Reshaping a nanobody against a Nitrospirota toxin

The target, a toxin from Nitrospirota or possibly one domain of it: MVVNWDNDKNLQLKKERDITFEQVLIAIETGGLLDILDHPSKEGYPDQVVFLVRVNDYVYAVPTVIKKEEFFLKTIYPSRKYTDLYLPGNRRKKYED

The starting nanobody: QVQLVESGGGSVQAGGSLRLSCAASGNTPGVHVMGWFRQGPGKEREGVASILIKGDITYYTDSVKGRFTISQDNAKNTIYLQMNSLKPEDTAMYFCAGLTLLGLGDLAVSSALYWGRGTQVTVSS

Folding the sequences together gives this model.
């Protein structure tokens, strides 16, 4: 499988959220993939999953389209919920809720 | 320690069906995909089918599409291979494997982190 993303979206994520798809890919390859969830709207998105990925002591939700031979990373959401769940006692607040 | 235990192999006539099972026990760090591989006499081991453990997304090698179905029961840490319309060419030792995430769809031996001992499937004409 190869991993792809939209380059304009990646630039936007870096500017607005201080996170990139390259950081997500590195985390996946280095043991940072914590879980894979069904997409919340599975009926509308049957080929999509959500990767839960740890980067820099924070957990991100990464909606991903799975196609033949490709993982397409759509975006990166910081997740306070899953950061509290997987990294208990982490008091670093990178993002306001 | 990780153990993958296959069962359900046997002999069957062409056109018949078999269902393989693979039960996983122990910790499987780095495993996000389960797969079935096979090795026929004098041949290299090849991927047959794979499944994403947390997502039920499946892939098949072309020669088995429409005949074989991979499935899982996460409560039992078990995967299955339903093999229908069996052909003599399907005769092989079948192996269960635990794979890395990027092993989904590749069906590549190099993506396997853990292997079972295998179960023999023999299809007579």
């Amino acid at each position: 499988m190869v991993v792809n993303w939209d380059n304009d979206k990646n630039l936007q994520l870096k500017k607005e959220r201080d996170i990139t798809f390259e950081q997500v890919l590195i985390a996946i390859e280095t043991g940072g993939l914590l879980d894979i969830l069904d997409h919340p709207s599975k009926e509308g998105y049957p080929d999509q999953v959500v990767f839960l990925v740890r980067v820099n002591d924070y957990v991100y939700a990464v909606p991903t389209v799975i196609k033949k031979e490709e993982f397409f990373l759509k975006t990166i959401y910081p997740s306070r919920k899953y950061t509290d769940l997987y990294l208990p006692g982490n008091r670093r607040k990178k993002y306001e809720d | 320690q990780v153990q993958l235990v296959e069962s359900g192999g046997g002999s069957v006539q062409a056109g018949g069906s078999l269902r393989l099972s693979c039960a996983a026990s122990g910790n499987t760090p780095g495993v996000h995909v389960m797969g079935w591989f096979r090795q026929g006499p004098g041949k290299e081991r090849e991927g047959v089918a794979s499944i994403l453990i947390k997502g039920d997304i499946t892939y098949y090698t072309d020669s088995v599409k429409g005949r074989f179905t991979i499935s899982q029961d996460n409560a039992k840490n078990t995967i299955y291979l339903q093999m229908n319309s069996l052909k003599p060419e399907d005769t092989a030792m079948y192996f269960c494997a635990g794979l890395t995430l990027l092993g989904l769809g590749d069906l590549a031996v190099s993506s396997a982190l853990y292997w079972g001992r295998g179960t023999q499937v023999t299809v007579s004409s």

The site centred on the toxin's stretch from Leu33 to Asp38 and the strand residues Val49, Phe51, Ile66 and Phe71. Met1, Val3, Ile28 and Lys68 completed a largely hydrophobic surface with a few charges. Residues are numbered sequentially along each chain, not by an antibody scheme.

All structures and binding effects here came from computation rather than experiment. Each trial was made from, and compared with, the current lead, which at first was the starting nanobody.

Trial 1. Lys54Met, Gly55Tyr and Leu102Asn together made predicted binding much weaker. In the lead, Lys54 in CDR2 formed a salt bridge with the toxin's Asp35, while Gly55 had no consistent partner. Leu102 in CDR3 lay against the toxin's Phe71 and shared a backbone hydrogen bond with its Met1. Losing both a charge pair and a hydrophobic side chain may have hurt, but the variant had no reliable pose to inspect.

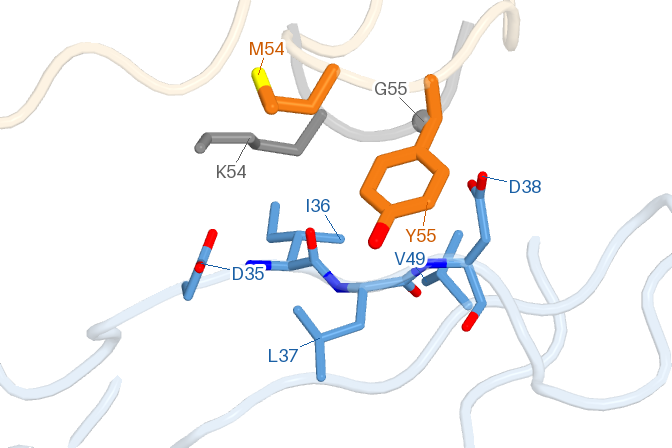
Gly55Tyr and Lys54Met laid onto the earlier pose near the toxin's Asp35 to Asp38 and Val49, with old side chains gray, new ones orange and toxin residues blue. In every panel, a dashed line is a polar contact in that particular model; the text counts only contacts that most of the models share.

Trial 2. With Lys54Phe, Tyr59Arg and Leu102Asn, the design ranked far lower. The nanobody's Tyr59 had rested on the toxin's Lys68 and hydrogen-bonded to the backbone of Lys67, so arginine could have brought like charges together. Phenylalanine also could not replace the salt bridge. With no dependable pose, these remained possibilities.

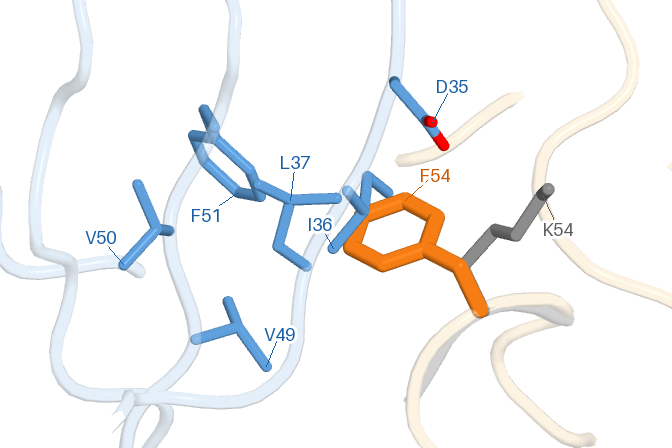
Lys54Phe laid onto the earlier pose, beside the toxin's Asp35, Ile36, Leu37 and Phe51.

Trial 3. Ala108Ser left predicted binding essentially unchanged. Neither side chain at this CDR3 position kept in contact with the toxin, so the added hydroxyl apparently had nothing to offer. The change was not kept.

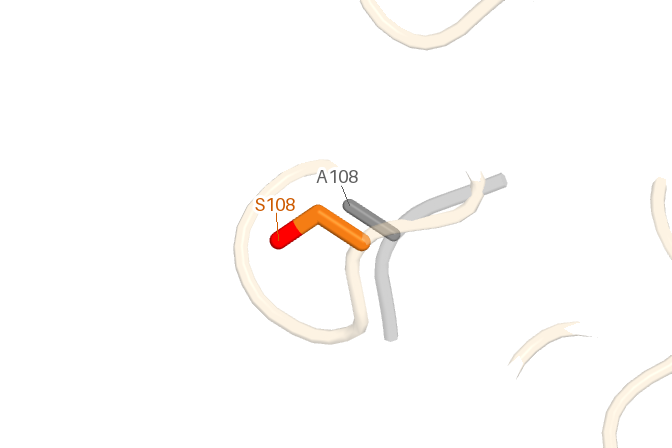
Ala108Ser, with no toxin residue near enough to draw.

Trial 4. The combination of Tyr59Leu, Leu102Tyr and Leu104Ser ranked far below the lead. Leu102 and Leu104 of the nanobody had both covered the toxin's Phe71, a job that small, polar serine would be expected to do poorly. Leucine at 59 also lacked tyrosine's hydroxyl. No convincing pose emerged, and the three effects could not be separated.

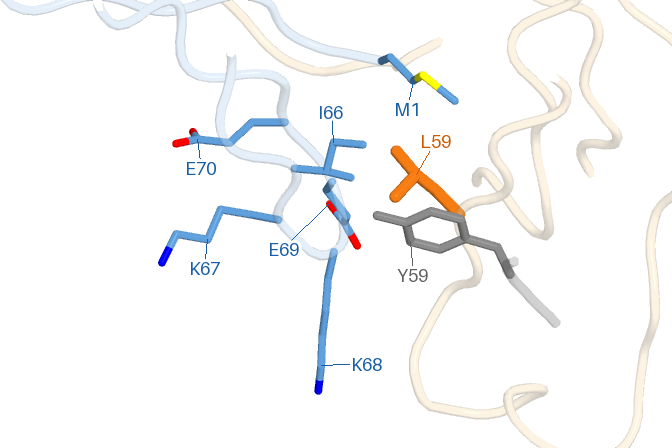
Tyr59Leu near the toxin's Met1 and Ile66 to Glu70.

Trial 5. For Leu102Gln, Leu104Tyr and Gly105Arg, predicted binding was much weaker. These changes added polar groups to both CDR3 residues that met the toxin's Phe71. They also put a long, charged side chain where Gly105 had just brushed the toxin's Met1. Poor hydrophobic packing or crowding was plausible, though the pose was too uncertain to tell.

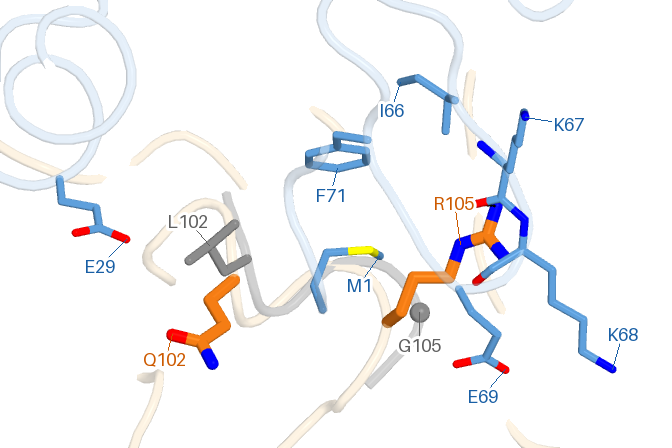
Leu102Gln and Gly105Arg among the toxin's Met1, Glu29, Lys68, Glu69 and Phe71.

Trial 6. Lys54Ala, Leu101Tyr and Leu102Gln sent the design far down the ranking. The nanobody's Leu101 had nestled among the toxin's Leu33, Phe51 and Phe71, where tyrosine may have been too bulky. Alanine also removed the charge facing the toxin's Asp35. Again there was no trustworthy pose, and the starting nanobody remained the lead.

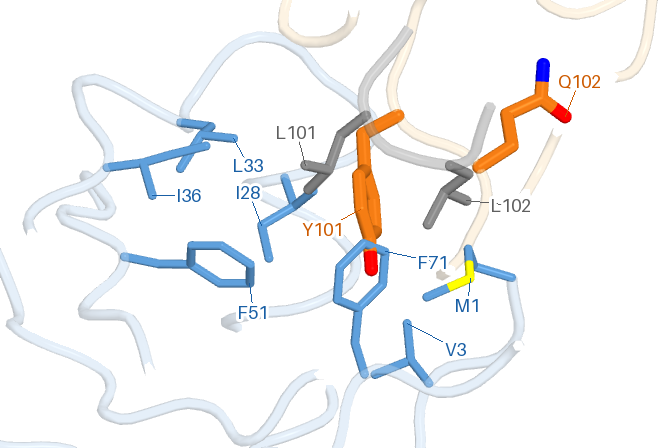
Leu101Tyr and Leu102Gln laid onto the earlier pose, near the toxin's Met1, Leu33, Phe51 and Phe71.

Trial 7. Gly55Val made predicted binding stronger. Where glycine had made no lasting contact, valine packed against the toxin's Asp38 and Val49. A compact hydrophobic side chain seemed to fill unused space beside CDR2 while leaving the neighbouring salt bridge intact. This variant became the current lead.

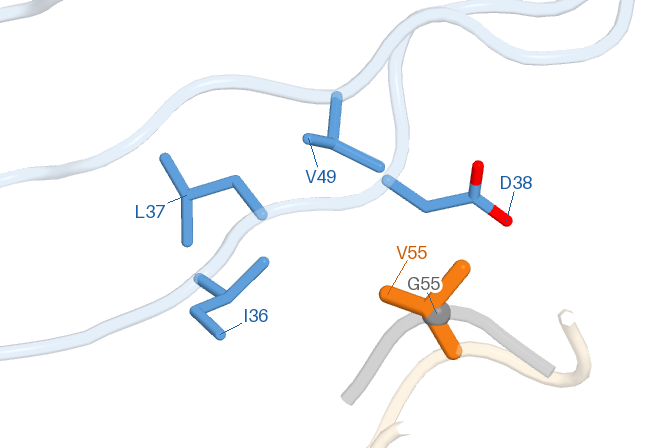
Gly55Val beside the toxin's Ile36, Leu37, Asp38 and Val49.

Trial 8. After Pro29Ser, the design ranked higher. Proline at this CDR1 position had no regular contact, and serine only grazed the toxin's Leu34. However, the nanobody's nearby His32 gained a hydrogen bond to the backbone of the toxin's Leu33. Removing proline's rigid ring may have let the loop settle more favorably. Ser29 was carried forward.

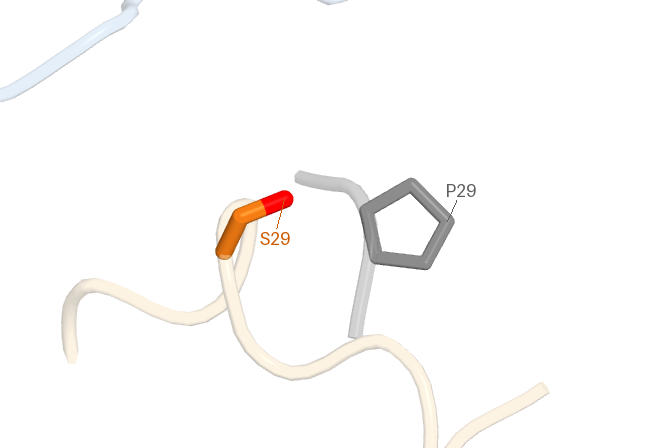
Pro29Ser, with the old nanobody laid onto the new pose and no toxin residue close enough to draw.

Trial 9. His32Phe, Ile53Thr and Leu104Phe gave stronger predicted binding. His32 had packed against the toxin's Leu33 and Ile36. Phenylalanine gave up the hydrogen bond but lay along the whole stretch from Leu33 to Ile36. The nanobody's Phe104 met the toxin's Phe71 as leucine had, and position 53 stayed out of contact. In CDR2, Lys54 gained packing on the toxin's Ile36, as did Val55, which also reached Leu37. Meanwhile Leu52 loosened from Ile36, and Tyr59 lost its contacts with the toxin's Met1 and Lys67. Broader coverage of the strand probably outweighed those losses, although no single change could be credited. All three entered the current lead.

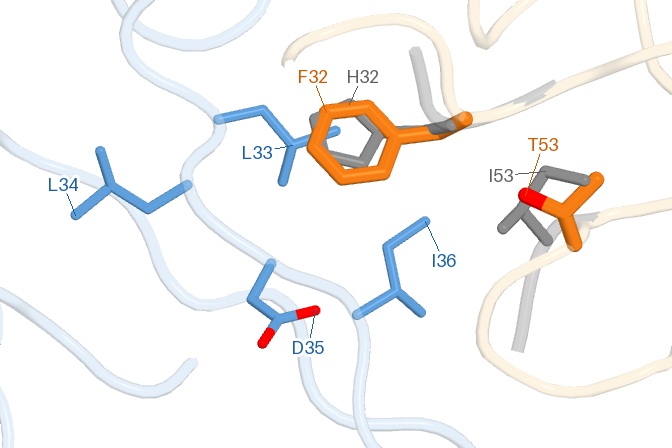
His32Phe and Ile53Thr, shown with the toxin's Leu33 to Ile36.

Trial 10. Predicted binding was weaker with Leu101Ile, Leu102Val and Gly105Ser. Ile101 still met the toxin's Leu33 and Phe71 but missed Phe51. Val102 kept its packing on the toxin's Met1, but lost Phe71 and the backbone hydrogen bond. Ser105 added only glancing contacts with the toxin's Lys68 and Glu69. Isoleucine and valine branch closer to the backbone than leucine, which may have limited their reach to the aromatic rings.

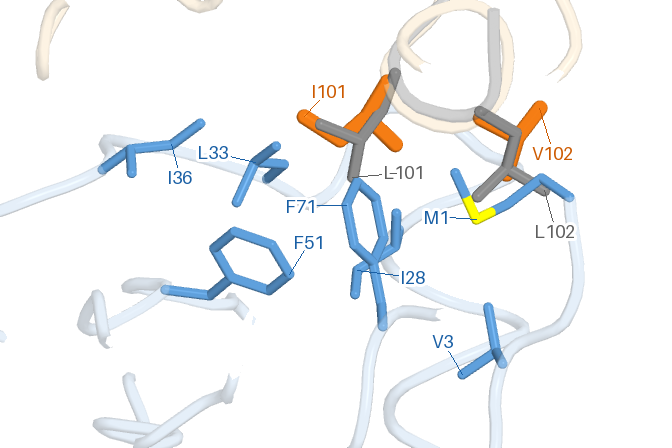
Leu101Ile and Leu102Val against the toxin's Met1, Leu33, Phe51 and Phe71.

Trial 11. A variant carrying Phe32Val, Ile57Trp and Tyr59Asp ranked far lower. Val32 kept the toxin's Leu33 and Ile36 but lost Leu34 and Asp35. Trp57 packed on the toxin's Ile66, which isoleucine had only skimmed, and Asp59 lost tyrosine's faint contact with Lys68. The pose shifted, bringing the nanobody's Leu102 to the toxin's Glu29 and pulling Val55 away from Ile36, Leu37 and Asp38. The new contacts apparently could not repay the lost grip on that strand.

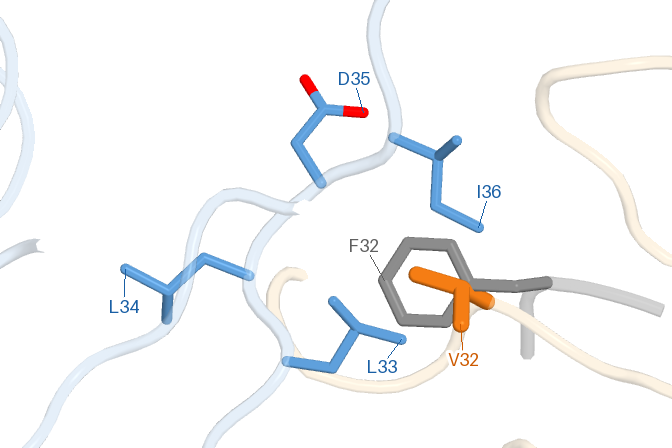
Phe32Val beside the toxin's Leu33, Leu34, Asp35 and Ile36.

Trial 12. Leu52Val ranked lower than the lead. Leucine at this CDR2 position had lightly touched the toxin's Ile36 and Ile66, and valine brushed only Ile36. So small a difference did not clearly explain the result. Leucine may have helped support the loop's shape.

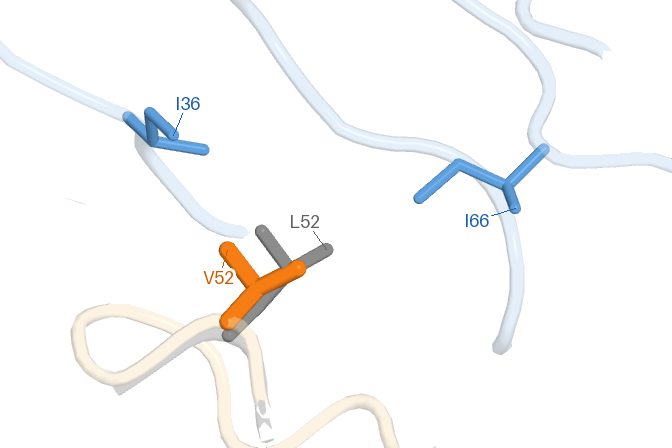
Leu52Val near the toxin's Ile36 and Ile66.

Trial 13. With Leu102Tyr, the ranking held about level. Tyrosine gave up the toxin's Phe71 and the backbone hydrogen bond to Met1. In exchange it packed against the toxin's Met1, Val3 and Glu29, and hydrogen-bonded to Glu29. The trade seemed roughly even, suggesting that the backbone bond was replaceable and that the other changes mattered in trial 4, though that lead was different. Leu102 stayed.

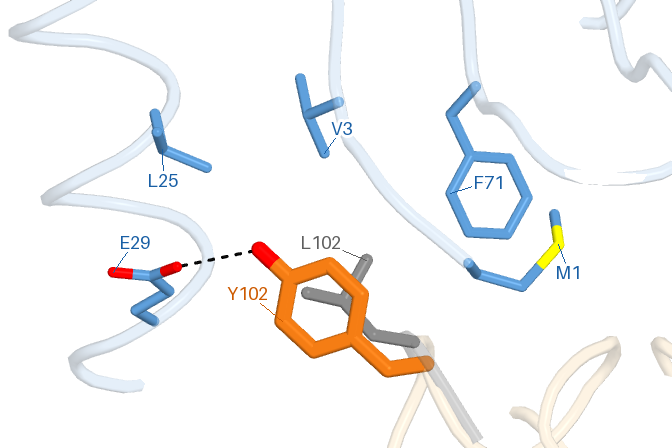
Leu102Tyr among the toxin's Met1, Val3, Leu25, Glu29 and Phe71.

Trial 14. Leu52Pro made predicted binding much weaker. Like valine, proline kept only a light touch on the toxin's Ile36. The nanobody's Phe32 lost the toxin's Asp35, Lys54 moved its packing from Ile36 to Asp35, and Ile57 picked up Asp47. Proline restricts the backbone and has no amide hydrogen to donate, so it may have distorted CDR2 and disturbed its neighbours.

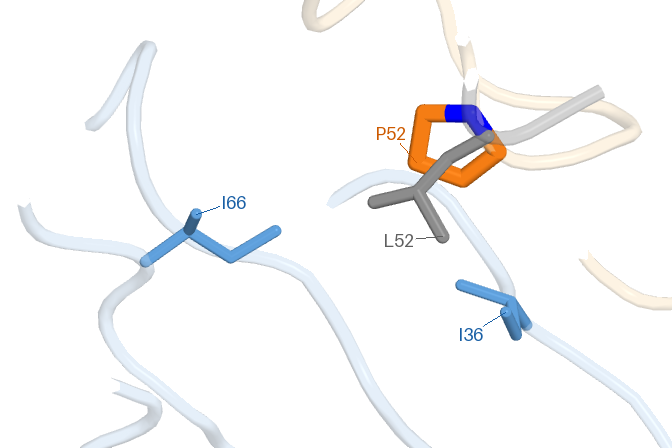
Leu52Pro, shown with the toxin's Ile36 and Ile66.

Trial 15. The Leu102Pro variant fell in the ranking. Proline lost the backbone hydrogen bond and the toxin's Phe71, retaining just a slight contact with Met1. The nanobody's Phe104 gained packing on Met1, but Leu101 came away from the toxin's Leu33. Unlike tyrosine, proline made no new contacts of its own, which probably explains the difference.

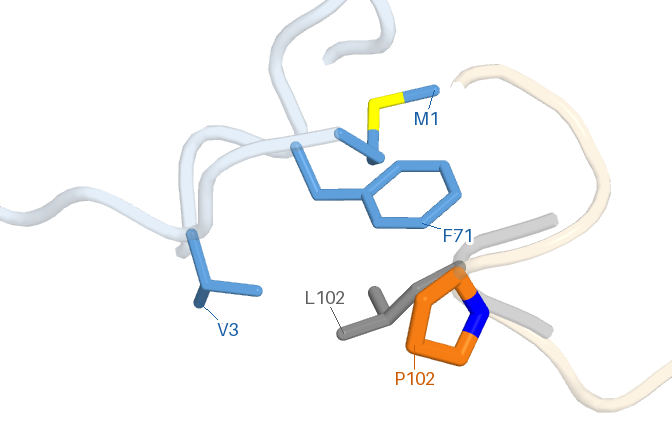
Leu102Pro near the toxin's Met1, Val3 and Phe71.

Trial 16. Phe32Val on its own left predicted binding much weaker. Of the four toxin residues that phenylalanine had covered, valine held only Ile36. This change alone could therefore produce a large drop like that of trial 11. Hydrophobicity was seemingly not enough at position 32 without the breadth of a ring.

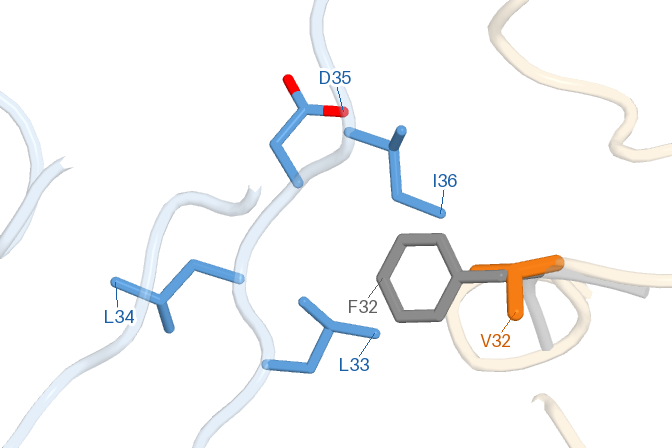
Phe32Val alongside the toxin's Leu33 to Ile36.

The best design was the one from trial 9, carrying Pro29Ser, His32Phe, Ile53Thr, Gly55Val and Leu104Phe. It ranked far higher than the starting nanobody, and its interface was predicted with confidence.

Its sequence: QVQLVESGGGSVQAGGSLRLSCAASGNTSGVFVMGWFRQGPGKEREGVASILTKVDITYYTDSVKGRFTISQDNAKNTIYLQMNSLKPEDTAMYFCAGLTLLGFGDLAVSSALYWGRGTQVTVSS

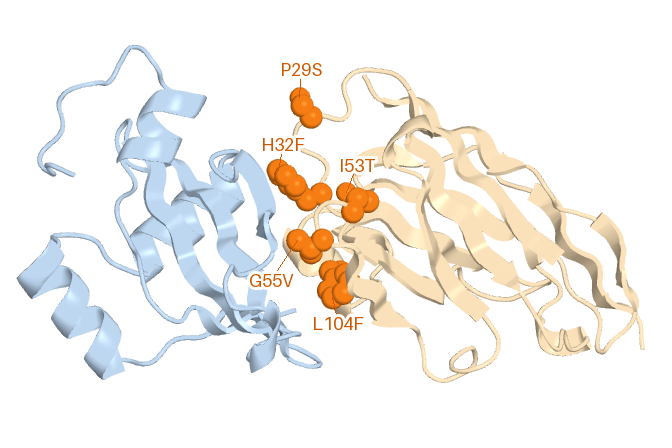
The final complex, with the toxin pale blue, the nanobody pale orange and the side chains that differ from the start as orange spheres.

Against this toxin, the predictions favor broad coverage of its Leu33 to Asp38 stretch. On the nanobody, that means an aromatic ring at 32, a compact hydrophobic valine at 55, and lysine at 54 paired with the toxin's Asp35, although Lys54 was never changed alone. Behind those contacts, they favor serine over proline at 29 and keeping leucine at 52.

They also favor hydrophobic CDR3 side chains around the toxin's Phe71: leucine at 101, reaching its Leu33 and Phe51 too, phenylalanine or leucine at 104, and leucine at 102, where tyrosine did about as well through different contacts. The changes to avoid are valine at 32 or 52 and proline at 52 or 102. Asparagine or glutamine at 102 and replacements for Lys54 also look risky, but they appeared only in combinations, so the case against each is less certain.